Q: The target is molybdenum cofactor guanylyltransferase from a Xanthomonadales bacterium.

Target sequence: MARRLYPAVLILAGGLGSRLGHVDKASLRLSDQPERSLLERALERYDRLGPLYVANGAHAAVDIGAARCLPDPPDVAPHSGPLAGVLAGLRQAHNDRLDALLVCPVDLLAPSAACLRALLQTLSCKLELDGVRASREGQPEPLVSAWRVSDTLLASALAELQSGQRSVRRWQARLSFNDELVQGSEAPWRNLNTPEDLLNWQRSRGAG

Starting minibinder: SLSVREHMKLWYRDYKERGFEDPREYAYRLGQALKNGPEKPSAEAKEAYHQFRVLAYRGVLDEVVGQ

Modelled complex:
């Protein structure tokens, strides 16, 4: 029987984008909206879904407003990547008595709030699942996902990290996760991982 | 300076006095006011806002703060 889930939204600010040279991806300002950093765009985009958490880095140069900044969990090594960020988010949601966590990285093109809401709806209807992740053209997006908050999932996250696991996708393979196809009508998501990715984005804007 | 509970009770009273139907909309506007205000909110205000927002989104603000 489906029941309403009350989610928080976790924005992963230091994940895959940390390899963009010396540039903090979360603080990056693009020419199409130079008044807002990528992190500020994400905060505004998801603000009405639920309480906002920001993990995976110190962002003192970016005003996160009322979002809750989450340090890495004290019981894992610092800078342990997005899985540690998800653990921190799950713990905070559990403490806030929220029963789901919507996860999205800071990125150049990002899923809509409606996309995240659809993942949450699927999770609410399928009680056997630990979570739901977006999939595009047969490629799963582990960091675009909805997670059920539970004591079991919290213990699982910590056990993975203690065993040395850092891959969210490999962790999801040990859980009950479904892929949810994201329609092409969503803006194409694009990881901004390298200087070449930024150059390619700039060229596509100029061509368009 | 106000405690976490005192902040929440003042904002709850303001929410009711302004006649908002949706506490989530009040919480959104409160968050914008705290961000854009002339003074940085205290640690107590930030914590109170976090708790207030959580309760608003859970739909239990009246039960928890209004008692």
């Amino acid at each position: 029987m489906a029941r309403r889930l009350y989610p928080a939204v976790l924005i992963l600010a230091g994940g895959l984008g940390s390899r963009l040279g010396h540039v903090d991806k979360a603080s990056l300002r693009l020419s199409d909206q130079p008044e807002r950093s990528l992190l500020e765009r994400a905060l505004e985009r998801y603000d009405r879904l639920g309480p906002l958490y920001v993990a995976n880095g110190a962002h003192a140069a970016v005003d996160i407003g009322a979002a809750r900044c989450l340090p890495d969990p004290p019981d894992v090594a610092p800078h342990s990547g997005p899985l540690a960020g998800v653990l921190a988010g799950l713990r905070q949601a559990h403490n806030d008595r929220l029963d789901a966590l919507l996860v999205c990285p800071v990125d150049l093109l990002a899923p809509s709030a409606a996309c995240l809401r659809a993942l949450l709806q699927t999770l609410s209807c399928k009680l056997e699942l630990d979570g739901v992740r977006a999939s595009r053209e047969g490629q799963p997006e582990p960091l675009v996902s909805a997670w059920r908050v539970s004591d079991t999932l919290l213990a699982s996250a910590l056990a993975e990290l203690q065993s040395g696991q850092r891959s969210v996708r490999r962790w999801q393979a040990r859980l009950s996760f479904n892929d949810e196809l994201v329609q092409g009508s969503e803006a194409p998501w694009r990881n901004l991982n390298t200087p070449e990715d930024l150059l390619n984005w700039q060229r596509s804007r100029g061509a368009g | 300076s106000l405690s976490v509970r005192e902040h929440m009770k003042l904002w709850y009273r303001d929410y009711k006095e302004r006649g908002f139907e949706d506490p989530r909309e009040y919480a959104y506007r409160l968050g914008q006011a705290l961000k854009n205000g002339p003074e940085k909110p205290s640690a107590e205000a930030k914590e109170a806002y976090h708790q207030f927002r959580v309760l608003a989104y859970r739909g239990v603000l009246d039960e928890v703060v209004g008692q």

All structures and binding outcomes here are computed predictions, not laboratory measurements.

With the starting binder as the baseline, is binding tighter or looser after p.Tyr28Ser and p.Tyr57Asp?

A: Far looser, by prediction. Binder Tyr28, on helix 2, rests against target Asp47 and Arg48. Binder Tyr57, on helix 3, covers target Arg48 through Pro51 and hydrogen-bonds to the Asp47 backbone. The mutant has no reliable placement, plausibly because both rings are gone and a new negative charge would lie near Asp47.

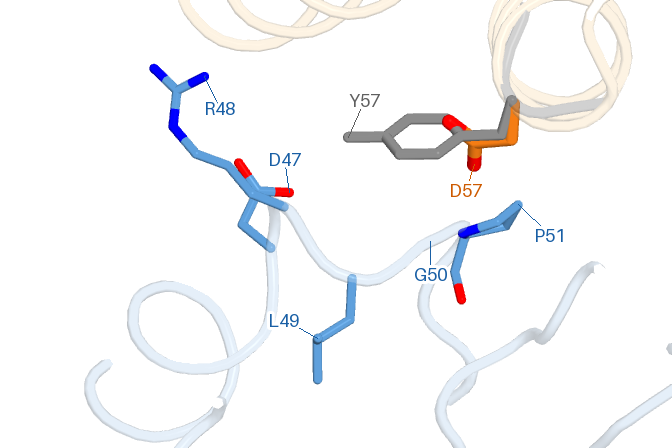
p.Tyr57Asp overlaid on the baseline pose, with the old side chain gray, the new one orange and target Asp47 through Pro51 blue. Only one of the repeated predictions is pictured each time, with dashes for its possible hydrogen bonds; the text follows the consensus of the predictions, so the two can differ.

Q: True or false: p.Arg53Tyr with p.Val54Met would boost affinity.

A: False; predicted affinity drops sharply. Binder Arg53 forms a salt bridge with target Asp47 and hydrogen-bonds to the backbone of Asp47 and Gly50, while binder Val54 sits against target Pro51 and Asp96. No convincing complex emerges. Tyrosine cannot supply the positive charge, and methionine may fit poorly where valine sits.

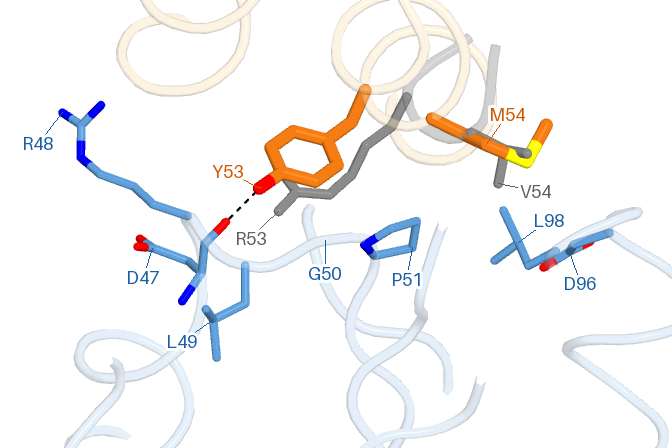
p.Arg53Tyr and p.Val54Met beside target Asp47, Gly50, Pro51 and Asp96.

Q: Should p.Tyr28Arg and p.Val54Tyr go into affinity maturation?

A: No; they are predicted to undermine binding severely, leaving the binder's position uncertain. An arginine at binder position 28 could repel target Arg48, and a tyrosine at 54 could crowd target Pro51 and Asp96. Neither effect is isolated.

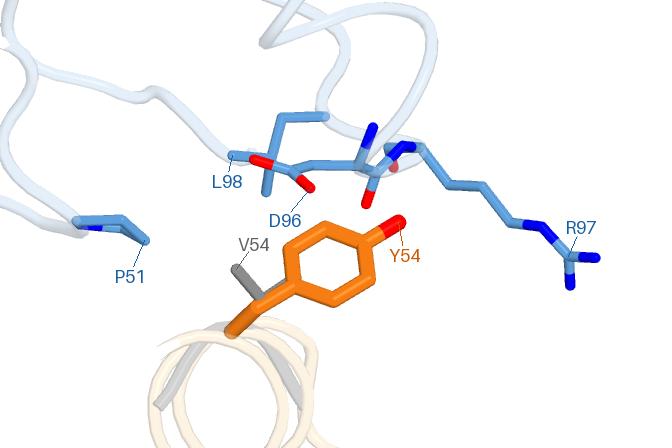
p.Val54Tyr overlaid on the baseline pose, near target Pro51 and Asp96 through Leu98.

Q: Is the mutant with p.Glu25Pro, p.Glu47Gln, p.Tyr49Phe and p.Arg53Asn going to bind worse?

A: Yes, much worse in the model. Three salt bridges disappear: binder Glu25 to target Arg48, binder Glu47 to target Arg68, and binder Arg53 to target Asp47. The short Asn53 only grazes target Pro51, though the new Phe49 keeps the contact with target Ala66. Lost charge pairing is the likely cause, and proline may also strain helix 2.

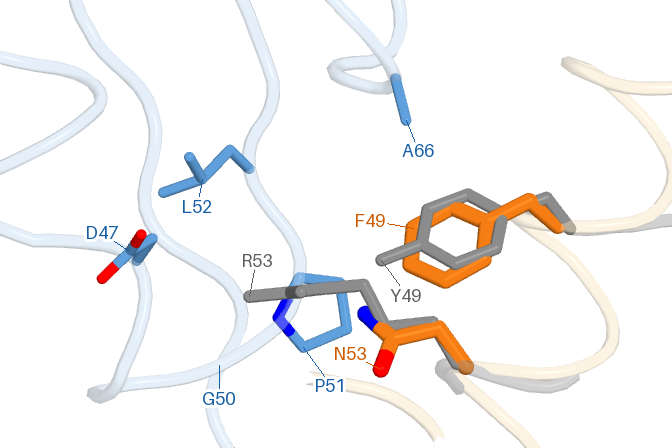
p.Arg53Asn and p.Tyr49Phe with target Asp47, Pro51 and Ala66.

Q: Compared with the baseline, do p.Val54Tyr and p.Arg58Val improve binding?

A: No, predicted binding declines steeply, and no trustworthy arrangement remains. Binder Arg58 lies along target Arg97 and Leu98, which a short valine may fail to reach. Tyrosine again puts a large ring in the space of the binder's compact Val54.

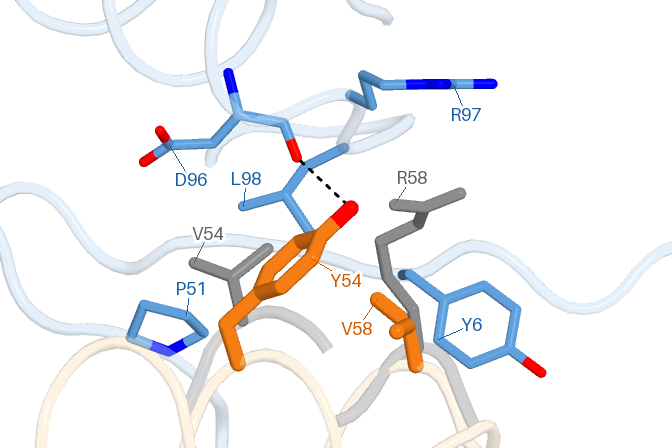
p.Val54Tyr and p.Arg58Val among target Tyr6, Pro51, Asp96, Arg97 and Leu98.

Q: Tighter or looser after p.Arg24Glu and p.Arg58Asp?

A: Much looser, as computed. Binder Arg24 is near target Arg4, and binder Arg58 near target Arg97, so reversing the charges looks attractive on paper. Yet the mutant cannot be placed with confidence. Perhaps the packing of Arg58's long side chain matters more than the repulsion.

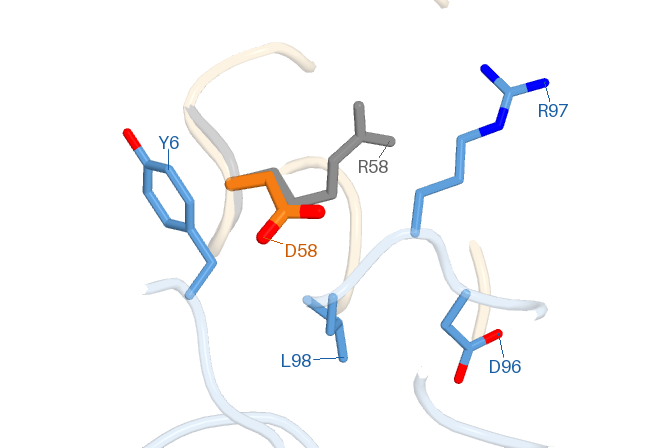
p.Arg58Asp overlaid on the baseline pose, near target Tyr6, Arg97 and Leu98.

Q: True or false: p.His7Leu, p.Met8Leu, p.Gly31Lys and p.Ala45Val together would raise affinity.

A: True, predicted affinity goes up, and this mutant becomes the baseline. Binder Gly31 has no lasting contact, whereas Lys31 forms a salt bridge with target Asp47. Binder Leu34 and Pro41 now meet target Ile64, and binder Tyr49 shifts from target Ala66 to Gly65. The bridge is a plausible contributor, but the other three mutations, though lacking steady target contacts, could help through the fold.

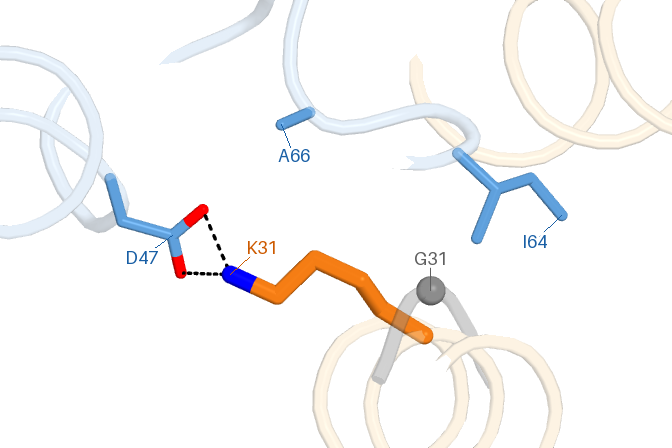
p.Gly31Lys with target Asp47, Ile64 and Ala66.

Q: Should p.Ser1Met and p.Arg29Glu be carried forward?

A: No; they are expected to weaken binding. Neither binder position touches the target consistently, before or after, so the contacts do not explain the loss.

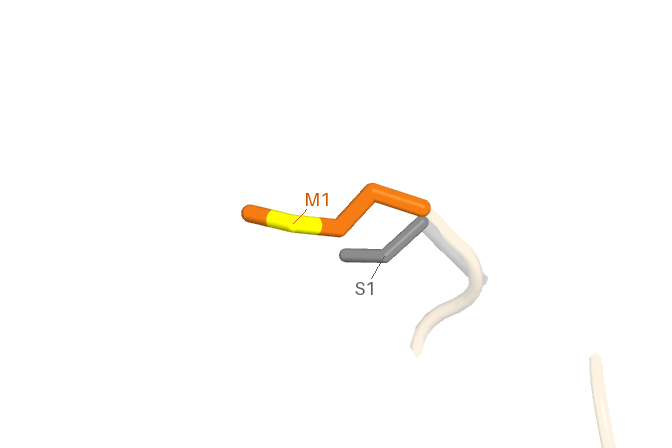
p.Ser1Met, with no target residue close enough to draw.

Q: Will the mutant with p.Arg5Glu and p.Tyr57Phe bind worse?

A: No, it is predicted to bind better, and both mutations join the baseline. Binder Phe57 covers target Arg48, Leu49, Gly50 and Pro51 just as tyrosine does. The tyrosine's original hydrogen bond is already absent before this change, suggesting that its hydroxyl is dispensable. Binder position 5 has no stable contact either way, so the source of the gain is unclear.

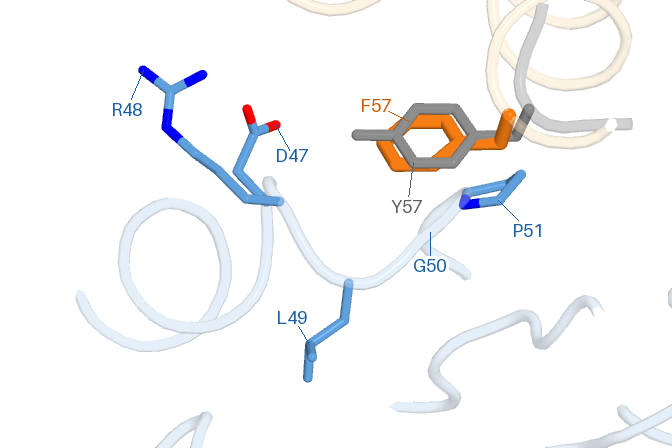
p.Tyr57Phe beside target Asp47 through Pro51.

Q: Against that baseline, is binding improved by p.Pro41Leu and p.Val54Phe?

A: No, modelled binding falls a long way, with no dependable bound structure. Binder Pro41 touches target Ile64 from a loop that leucine might make floppier. Phenylalanine at binder position 54 may, like tyrosine, be too bulky beside target Pro51 and Asp96.

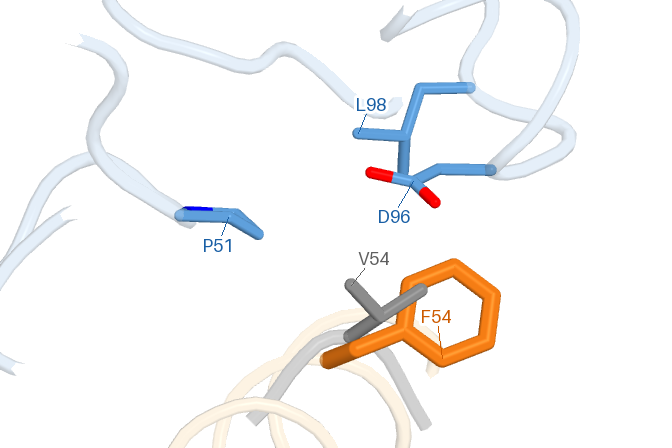
p.Val54Phe with target Pro51, Asp96 and Leu98.

Q: Tighter or looser with p.Lys35Asn, p.Tyr49Thr, p.Val54Ile and p.Arg58Leu?

A: The prediction is far looser. In the baseline, binder Lys35 meets target Asp63, binder Tyr49 meets target Gly65, and binder Arg58 meets target Arg97 and Leu98. Shortening all three may remove that packing, though the mutant's placement is too uncertain to tell. The modest change to isoleucine cannot be judged separately.

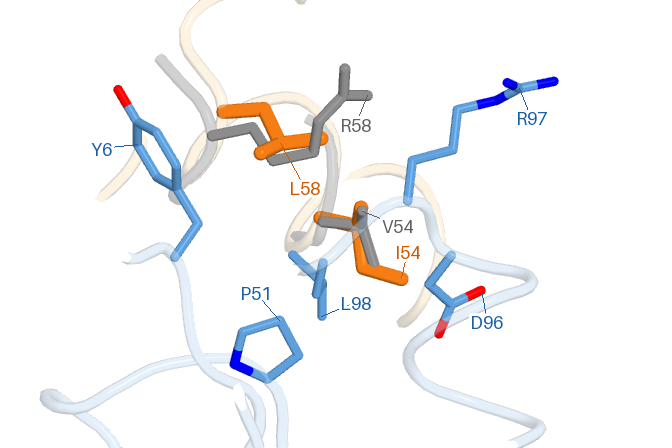
p.Arg58Leu and p.Val54Ile near target Pro51, Asp96, Arg97 and Leu98.

Q: True or false: p.Lys31Trp with p.Arg53Lys would increase affinity.

A: True; computed affinity rises, making this the baseline. Binder position 31 gives up its salt bridges, by now to both target Glu44 and Asp47, and lays a tryptophan against target Gly65 and Ala66, small residues that can leave room for a flat ring. Binder Lys53 keeps arginine's salt bridge and backbone hydrogen bonds while also touching target Pro51.

Nearby, binder His50 gains target Tyr53 and binder Tyr49 returns to target Ala66, while binder Tyr28 and Pro41 lose target Asp47 and Ile64, respectively. Either mutation, or both, could account for the gain.

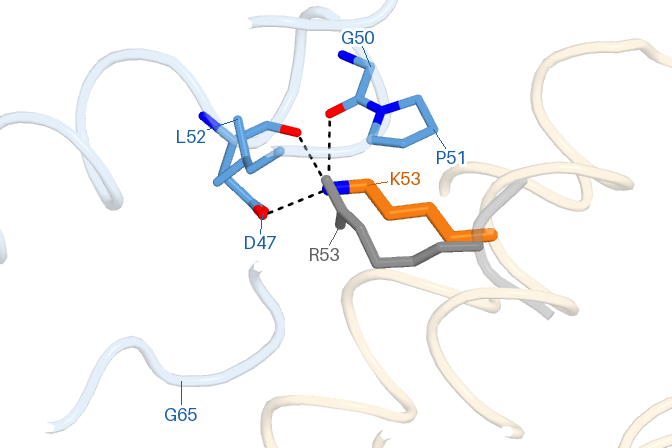
p.Arg53Lys with target Asp47, Gly50, Pro51, Leu52 and Gly65.

Q: Do p.Tyr28Val and p.Val54Arg belong in affinity maturation?

A: No; they seem to reduce binding in the model. Binder Val28 still touches target Arg48, and binder Arg54 hydrogen-bonds to the backbone of target Asp96. However, binder positions 54 and 57 both lose target Pro51, and binder His50 loses target Tyr53. That packing may be worth more than the new bond and an added contact between binder Arg58 and target Tyr6.

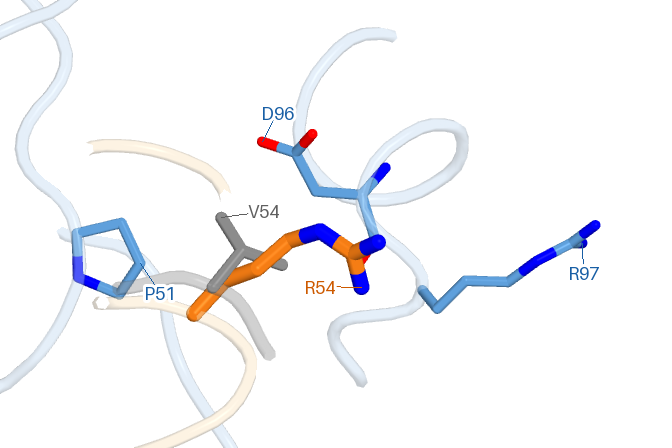
p.Val54Arg beside target Pro51, Asp96 and Arg97.

Q: Is a mutant carrying p.Arg24Lys, p.Tyr28Leu, p.Glu47Arg and p.Lys53Pro going to bind worse?

A: Yes, far worse by prediction, with no well-defined complex. Proline cannot reproduce binder Lys53's bonds to target Asp47 and Gly50, and it may distort helix 3. Arginine at binder position 47 would also turn an attraction to target Arg68 into a repulsion.

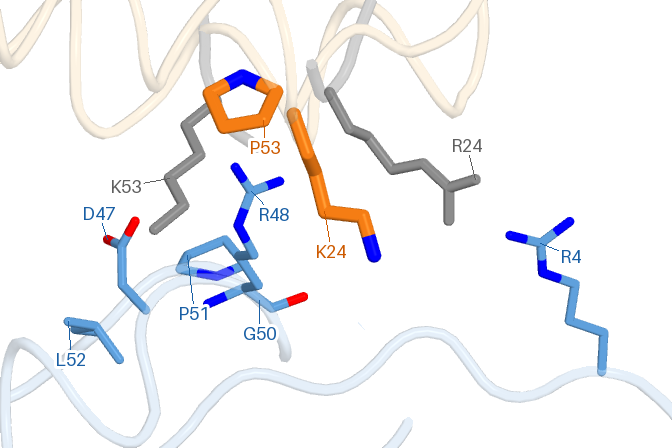
p.Lys53Pro and p.Arg24Lys overlaid on the baseline pose, near target Arg4, Asp47, Gly50 and Pro51.

Q: Relative to the baseline, do p.Glu47Ala and p.Tyr49Met improve binding?

A: No, expected binding declines. Binder Met49 keeps the contact with target Ala66, but binder Ala47 cannot pair with target Arg68. Hydrogen bonds from binder His50 to target Asp96 and from binder Arg58 to the target Arg97 backbone also vanish. New contacts, including a salt bridge from binder Lys46 to target Asp63, apparently do not compensate.

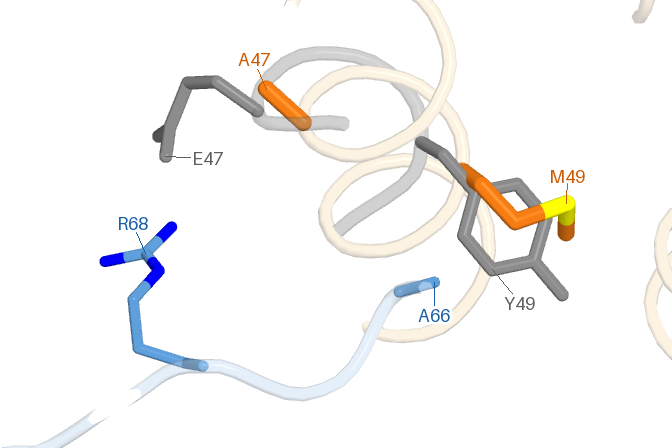
p.Tyr49Met and p.Glu47Ala with target Ala66 and Arg68.

Q: Tighter or looser after p.Tyr28Leu and p.Trp31Tyr?

A: Neither, really: predicted binding is about level, and the baseline stays. Binder Leu28 holds on to target Arg48 and adds Asp47, while binder Tyr31 covers target Gly65 and Ala66 as tryptophan does. These positions appear to accept some alternatives that preserve the packing.

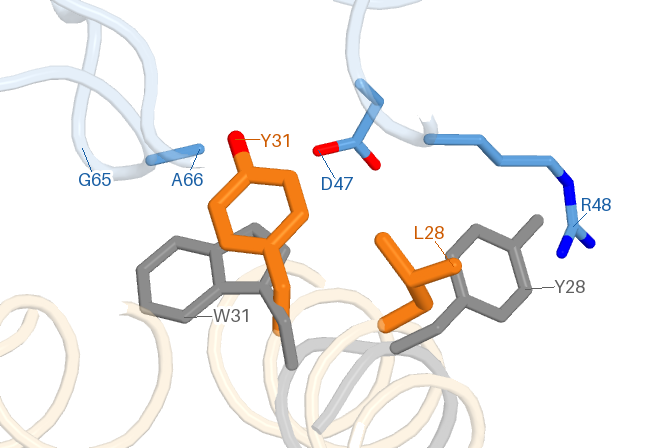
p.Trp31Tyr and p.Tyr28Leu with target Asp47, Arg48, Gly65 and Ala66.

Q: True or false: p.Glu25Lys with p.Lys53Glu would boost affinity.

A: False; modelled affinity goes down greatly. Binder position 25 loses its salt bridge to target Arg48. Binder position 53 loses its bonds to target Asp47 and Gly50 and merely brushes Ala66. Binder Phe57 leaves target Arg48 and picks up Tyr6, Pro7 and Leu98. Each reversal gives a residue the same charge as its former partner, which probably displaces the binder.

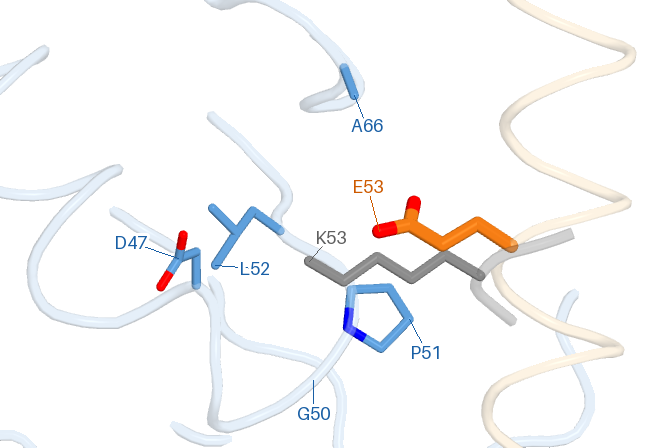
p.Lys53Glu with target Asp47, Gly50, Pro51 and Ala66.

Q: Which design comes out best overall?

A: The one carrying p.Arg5Glu, p.His7Leu, p.Met8Leu, p.Gly31Trp, p.Ala45Val, p.Arg53Lys and p.Tyr57Phe relative to the start. It is predicted to bind far better than the starting binder, with a confidently modelled interface.

Final sequence: SLSVEELLKLWYRDYKERGFEDPREYAYRLWQALKNGPEKPSAEVKEAYHQFKVLAFRGVLDEVVGQ

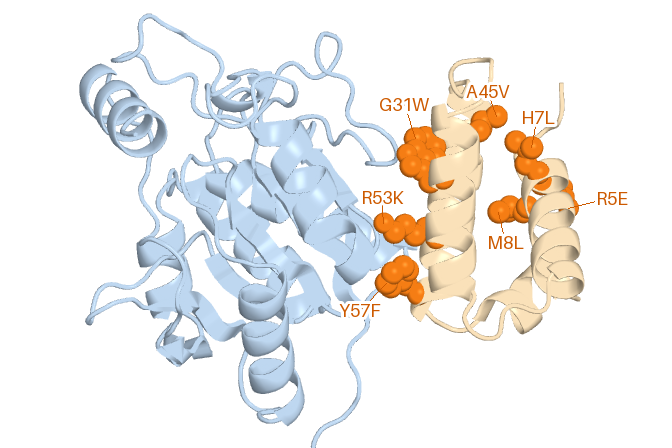
The whole final complex, with the target pale blue, the binder pale orange and side chains that differ from the start as orange spheres.

Q: What does this target want from a binder?

A: The predictions favor matched charges around close packing, supplied by helices 2 and 3. Binder position 53 does best with lysine or arginine, reaching target Asp47 and the Gly50 backbone. Glutamates at binder positions 25 and 47 complement target Arg48 and Arg68, and binder His50 hydrogen-bonds to target Asp96.

For packing, they favor binder Val54 against target Pro51, an aromatic ring at binder 57 over target Arg48 through Pro51, and binder Arg58 along target Arg97 and Leu98 despite the like charge. Tryptophan or tyrosine at binder 31 suits target Gly65 and Ala66, with binder Tyr49 alongside, and tyrosine or leucine at binder 28 suits target Arg48.

They disfavor removing or reversing those three charge pairs, enlarging binder Val54, shortening binder Arg58 and putting proline into the interface helices. Every mutant combines mutations, so each of these preferences is an inference.